# Designing a minibinder against a putative gamma-glutamylcyclotransferase

A phenylalanine sits on one of the target's strands, just after a proline and a cysteine, offering its ring to a binding partner. The target is a putative gamma-glutamylcyclotransferase from leotiomyceta, possibly a single domain of it, and the binder is a 66-residue minibinder. Nothing here is measured: the structures and every change in binding come from a model.

Target sequence: MSDSPALGGSSPPTAPPLPPARPQSDISKDSGFILKVRSAPPDWFYQAPNPPPLIDHHAAPTGPYFFYGTLQDPCMLTEILGLDAKLNLRPGYITGYSAKLWGQYPALIDGPPGNIIEGMVFDVQTVEQGATLAEYETRAYGVKPCFIKYTDGKEPATAYGNVFMFVGDERELSEGEFDLKLWLQRMGRG

Starting binder: SEVETLRAEIARLKQPISSAQEFIARIEKYPEAADEDMRKFYELLKKEVVNDKAALAVVQEKLARQ

A model of the two together, with the target as the first chain:
């Protein structure tokens, strides 16, 4: 178990690929948890043998959430939140952060002042929606306040919002850029 | 129970205080990088932290009386 492959280095050949969730599986139908396991660092599952205590999700904020990773995809977001309708996401950016990689996911950390992270903003309507997003992001990310500037020319032009920042072990981070289109193609959602 | 309810409320109050303080500290490290709208958000967060700390102290004192 402790003999985990290093990121970007030699690895044992697969730990076996996850078995198909179902016969003739279409990877585009895998649950968010399965995608999380495939996108997380290779040894993440083995490093967390016990779940942490439950977080009180009654405190999950509502209002604008800035997404810079997989939740920028409306289909992913609709599926995770259990919604039936096409979502309205607005393009925008935040400043003062950097993004690295946690496995195949982007990981937001503090960065140089003025550094721009582009993304999409969704207006979370209920505490339950916020709690569901926090479950999807796992304990590796925590919700933090952020200042959002929209880029679509519509009102409001700015918002006080929320962003999931990486709060896990920074030793699990690697350099690199997240490419949503490529990630969706790898996960059968392209 | 009343104790478990109070402990949950304390945890609920502490998390946003800590998160807001991280943002505040980032702005204070590089204050010249914040534009006018970001300074307004910073000032709002500072006020919210003061109010939240006062609310937290009330709940902590109530728990201590249990």
């Amino acid at each position: 178990m402790s003999d985990s492959p290093a990121l970007g280095g030699s690895s044992p050949p697969t730990a076996p690929p996850l078995p198909p969730a179902r016969p003739q599986s279409d990877i585009s139908k895998d649950s968010g948890f399965i995608l999380k396991v495939r996108s997380a660092p290779p040894d993440w599952f083995y490093q967390a043998p016990n779940p942490p205590p439950l977080i009180d999700h009654h405190a999950a904020p509502t209002g604008p959430y800035f997404f810079y990773g997989t939740l920028q995809d409306p289909c992913m977001l609709t599926e995770i939140l259990g919604l039936d309708a096409k979502l309205n996401l607005r393009p925008g950016y935040i400043t003062g952060y950097s993004a690295k990689l946690w496995g195949q996911y982007p990981a937001l950390i503090d960065g140089p002042p003025g550094n721009i992270i582009e993304g999409m903003v969704f207006d979370v309507q209920t505490v339950e929606q916020g709690a569901t997003l926090a479950e999807y992001e796992t304990r590796a990310y925590g919700v933090k306040p952020c200042f959002i500037k929209y880029t679509d020319g519509k009102e409001p032009a700015t918002a006080y919002g929320n962003v999931f920042m990486f709060v896990g072990d920074e030793r699990e981070l690697s350099e690199g850029e997240f490419d949503l289109k490529l990630w969706l193609q790898r996960m059968g959602r392209g | 129970s009343e104790v478990e309810t109070l402990r949950a409320e304390i945890a609920r109050l502490k998390q946003p205080i800590s998160s807001a303080q991280e943002f505040i500290a980032r702005i204070e490290k590089y204050p010249e990088a914040a534009d006018e709208d970001m300074r307004k958000f910073y000032e709002l967060l500072k006020k919210e932290v003061v109010n939240d700390k006062a609310a937290l102290a009330v709940v902590q004192e109530k728990l201590a009386r249990q």

That phenylalanine is the target's F147, and the binder's first two helices both lie against its strand. Each candidate mutates the binder and is compared with the parent sequence, the best design so far.

## E36K

Q: Binder E36, in helix 2, has no steady contact with the target. What does reversing its charge do?

A: Computed binding goes up, and E36K is carried forward. K36 makes no steady contact either, although binder E22 now packs against target K144. Any benefit is probably indirect.

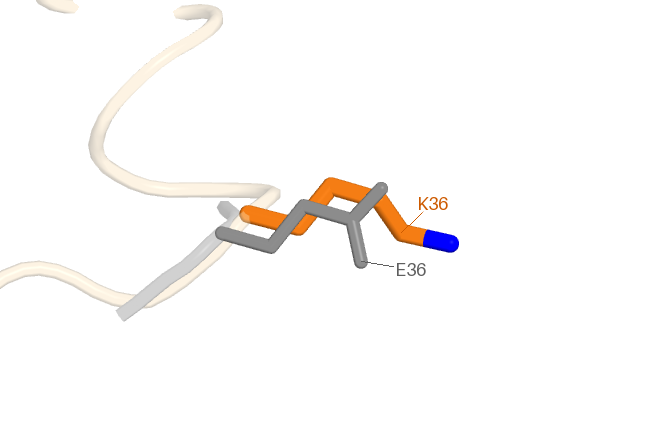
E36K has no target residue near enough to draw; close-ups show old side chains in gray, new ones in orange and target residues in blue. These views use one predicted model apiece and draw its polar contacts as dashes; the description keeps to bonds found in a majority of the models.

## M38E

Q: Binder M38, in helix 2, rests on target F147. Can glutamate take its place?

A: Predicted binding is about the same, so the parent sequence stays. The pose shifts, but E38 still meets F147, perhaps because glutamate's carbon stem can lie against a ring much as methionine does.

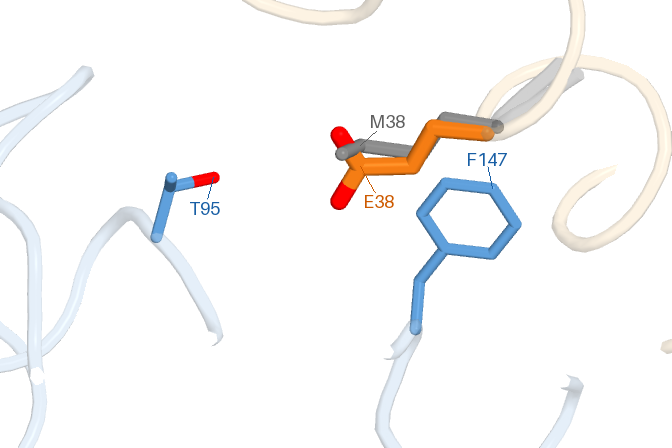
M38E with target T95 and F147.

## F23V

Q: Binder F23, in helix 1, covers target P145, C146 and F147. How does valine fare here?

A: The candidate is predicted to bind worse. V23 reaches only P145, and binder E22 stops packing against target K144. Valine is hydrophobic but seems unable to cover the strand as the ring does.

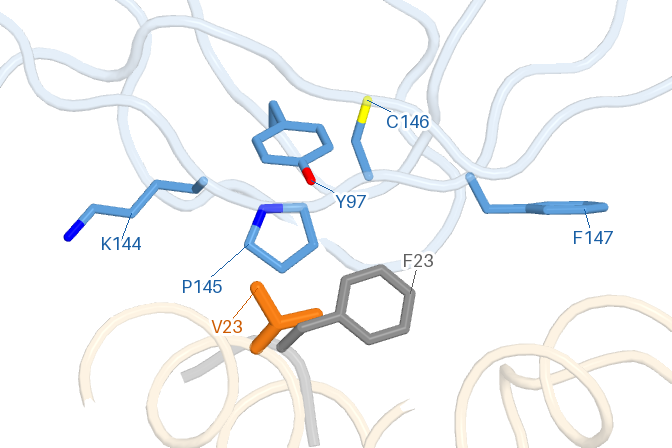
F23V with target Y97, K144, P145, C146 and F147.

## D35W/F41V

Q: Binder D35, in a loop, forms a salt bridge with target K149, while F41 in helix 2 touches target P145, C146, F147 and Y160. What happens when both change?

A: Computed binding drops sharply, and the model cannot place the binder with confidence. Losing the charge pair, adding a bulky tryptophan or shrinking position 41 could each contribute, and this candidate cannot separate them.

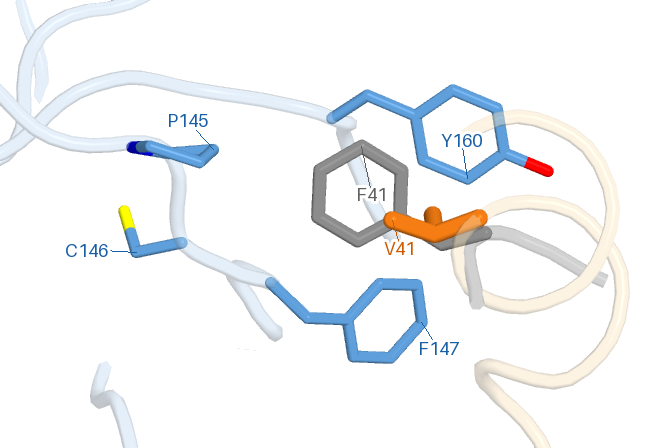
F41V, overlaid on the parent's pose, with target P145, C146, F147 and Y160.

## F23A

Q: What if binder F23, lying across target P145, C146 and F147, becomes alanine?

A: This is expected to be a weaker binder. A23 only grazes P145 and the pose shifts, with binder R26 picking up target M165 and binder E22 losing its packing on target K144. A methyl group probably leaves much of the hydrophobic patch uncovered.

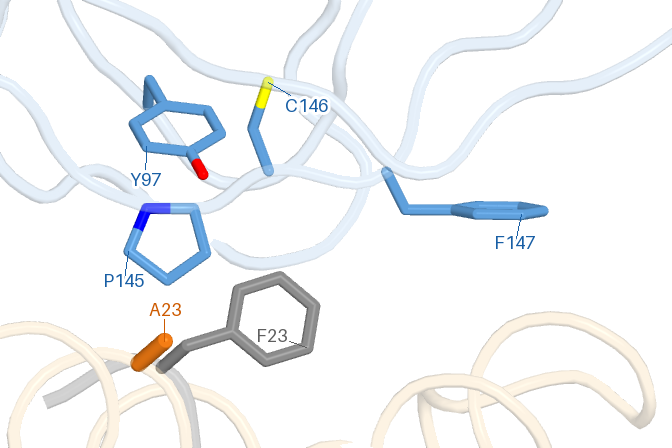
F23A with target Y97, P145, C146 and F147.

## Y30H/M38E

Q: Binder Y30, in a loop, leans on target P113, and M38 leans on target F147. How do histidine and glutamate do together?

A: The pair is predicted to bind better, and both mutations join the parent sequence. H30 and E38 keep the same partners. Since M38E alone changed little, histidine is the likelier source of the gain, though the contacts do not show why.

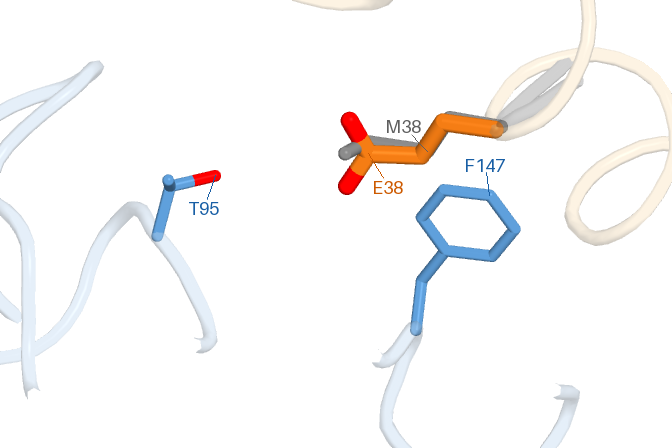
M38E with target T95 and F147.

## H30N

Q: Binder H30 sits against target P113. Can asparagine, another polar residue, stand in?

A: Predicted binding is far weaker, and no reliable pose emerges. Tyrosine and histidine both offer a flat aromatic face, a good partner for proline, and its absence may be what hurts asparagine.

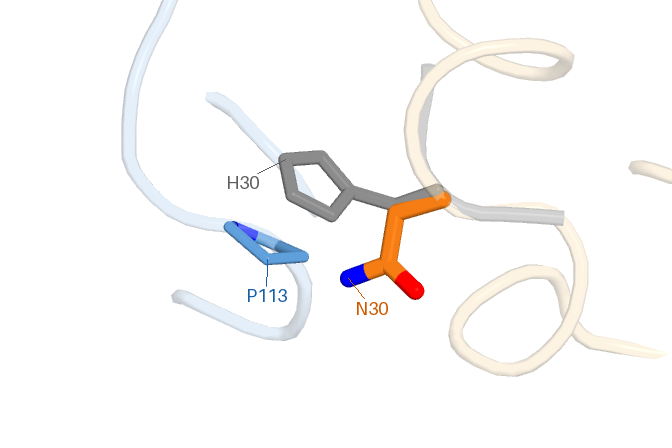
H30N, overlaid on the parent's pose, with target P113.

## F23L

Q: Binder F23 spans target P145, C146 and F147. What does leucine do in its place?

A: Computed binding goes down steeply. L23 keeps only P145, the pose shifts, and binder F41 and L45 both lose that proline. Leucine fares worse than the smaller valine and alanine, so shape probably matters as well as size.

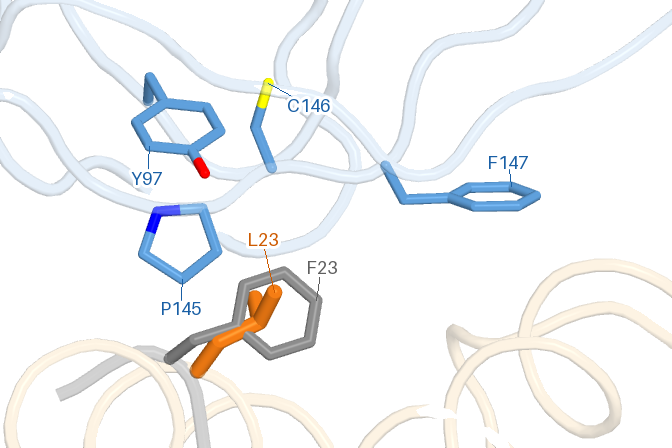
F23L with target Y97, P145, C146 and F147.

## P16K

Q: Binder P16, in helix 1, makes no lasting contact with the target. Does lysine change anything?

A: The candidate is expected to be a stronger binder, and P16K is kept. K16 has no lasting contact either. Proline cannot donate a backbone hydrogen bond, so replacing it may steady the helix.

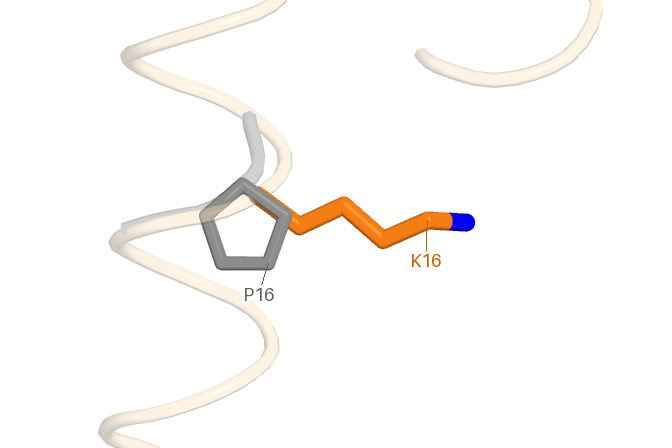
P16K, with no target residue near enough to draw.

## F23H

Q: In the current parent sequence, binder F23 touches target P145 and C146. How does histidine's ring compare?

A: It is predicted to bind much worse. H23 stays on P145 and hydrogen-bonds to its backbone, but loses C146. The new bond apparently cannot make up for putting a smaller, polar ring on a hydrophobic patch.

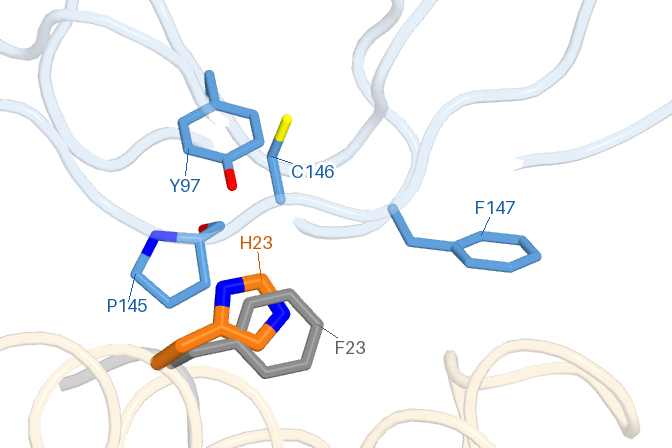
F23H with target Y97, P145, C146 and F147.

## A20N/F23V

Q: In helix 1, binder A20 just brushes target P145, while F23 covers P145 and C146. What do asparagine and valine do together?

A: Computed binding goes down. N20 still only brushes P145, V23 loses C146, and in the shifted pose binder S19 leaves target K144. F23V also lowered predicted binding on an earlier parent, so it may be enough to explain this result.

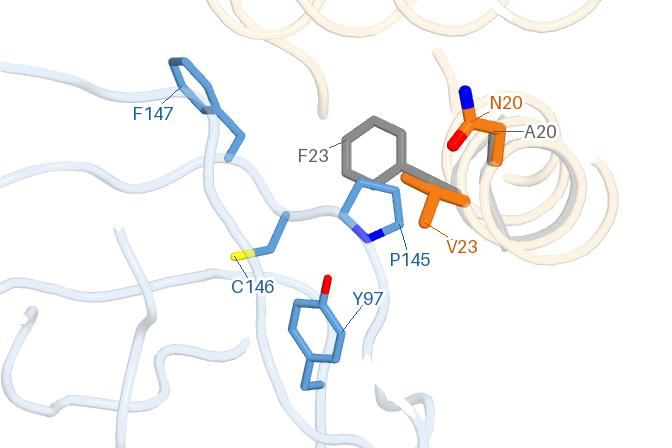
A20N/F23V with target Y97, P145, C146 and F147.

## L45F

Q: Binder L45, in helix 2, packs against target P145. What comes of a larger, aromatic side chain?

A: The model predicts a weaker binder. F45 meets target Y160 instead and the pose shifts. Binder Q15 gains target A59 and P61, and the backbone of binder S19 hydrogen-bonds to Y160. Meanwhile S19, F23 and F41 lose target K144, C146 and P145, respectively. The added bulk may push the helices off that stretch of strand.

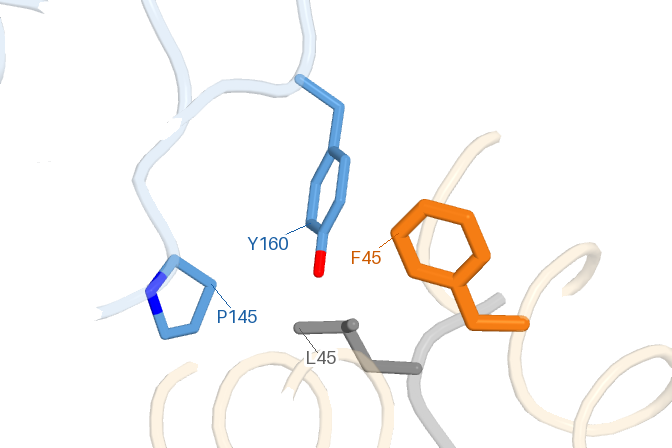
L45F with target P145 and Y160.

## F41M

Q: Binder F41 contacts target P145, C146, F147 and Y160. How does flexible methionine fare?

A: Computed binding goes up, and F41M enters the parent sequence. M41 keeps F147 and Y160 as the pose shifts. Binder Q15 reaches target P61, and binder S19 hydrogen-bonds to Y160 through both backbone and side chain. S19, F23 and L44 give up target K144, C146 and Y160, respectively.

Methionine may let the helices settle more comfortably. L45F produced some of the same new contacts, however, so these alone do not explain the gain.

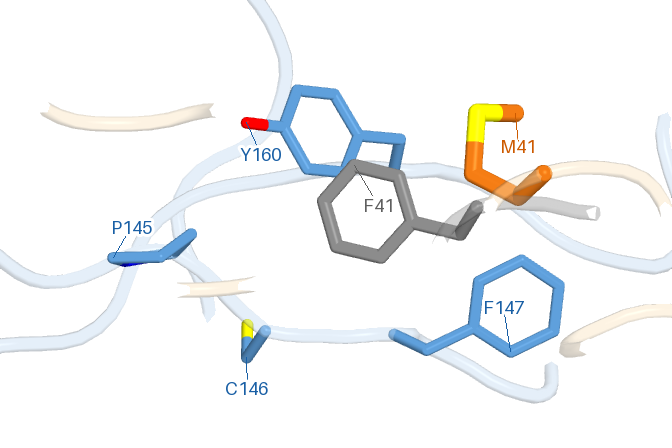
F41M with target P145, C146, F147 and Y160.

## R26K

Q: Binder R26, in helix 1, forms a salt bridge with target D110, hydrogen-bonds to Y97 and the G96 backbone, and packs along Y97. Can lysine do the same job?

A: Predicted binding hardly moves, and the parent sequence retains arginine. K26 loses only the hydrogen bond to Y97, which suggests that a long, positively charged side chain supplies most of what is needed.

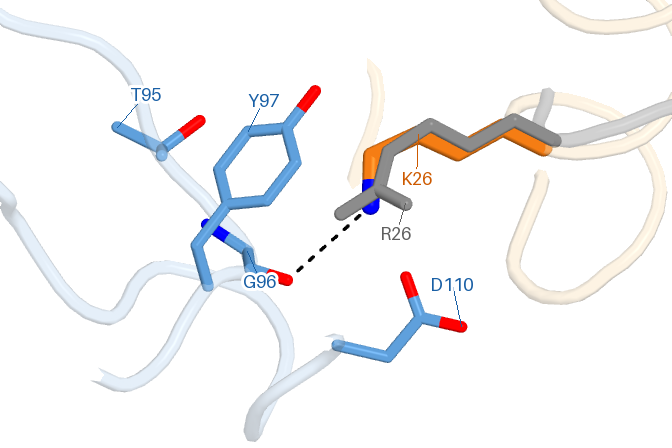
R26K with target T95, G96, Y97 and D110.

## F23D

Q: Binder F23 now lies against target P145, F147 and Y160. What does aspartate do here?

A: The candidate is expected to be a far weaker binder, and its position on the target becomes uncertain. A short, charged side chain probably covers these rings poorly and is costly to strip of water.

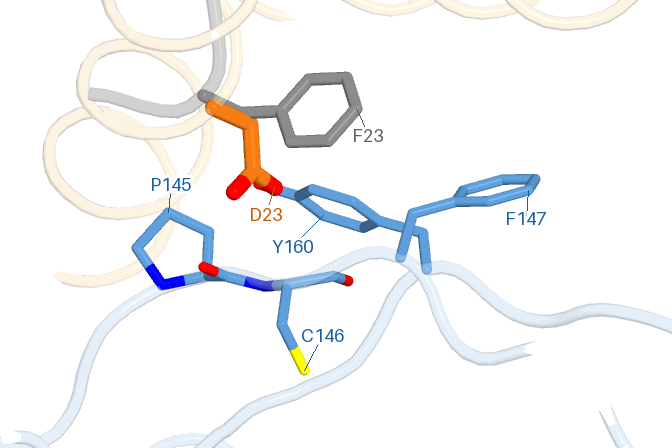
F23D, overlaid on the parent's pose, with target P145, C146, F147 and Y160.

## The resulting design

The best design carries P16K/Y30H/E36K/M38E/F41M. It is predicted to bind far better than the starting binder, and the model is confident in its interface.

Final binder: SEVETLRAEIARLKQKISSAQEFIARIEKHPEAADKDERKMYELLKKEVVNDKAALAVVQEKLARQ

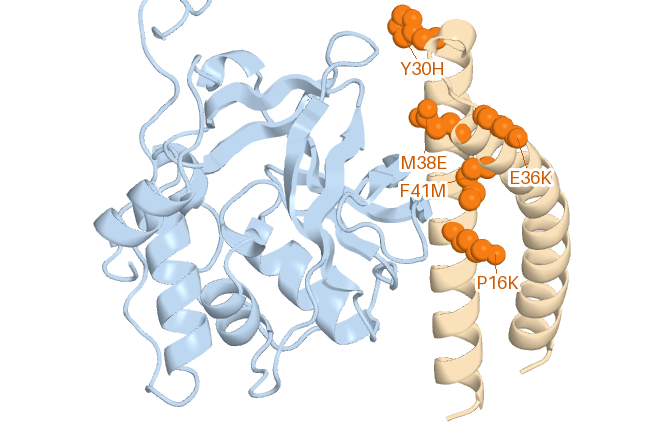
The final complex, with the target in pale blue, the binder in pale orange and side chains that differ from the start as orange spheres.

## What this target wants

The predictions favor hydrophobic cover over target P145, F147 and Y160. Binder position 23 needs phenylalanine's large, nonpolar ring, as every replacement tried lowers computed binding. Beside it, methionine is preferred to phenylalanine at 41 and leucine to phenylalanine at 45, while 38 accepts methionine or glutamate.

Around that core, the predictions favor an aromatic ring at binder position 30 against target P113, with histidine the apparent choice, and arginine or lysine at 26 facing target D110. The best design also retains salt bridges from binder E22 to target K144 and from binder D35 to target K149, and hydrogen bonds from binder S19 and A20 to target Y160, though none is tested in isolation. Lysines at binder positions 16 and 36 help predicted binding without steady target contact.

The changes to avoid, by these predictions, are smaller, aliphatic or polar residues at 23, asparagine at 30, phenylalanine at 45 and the D35W/F41V combination.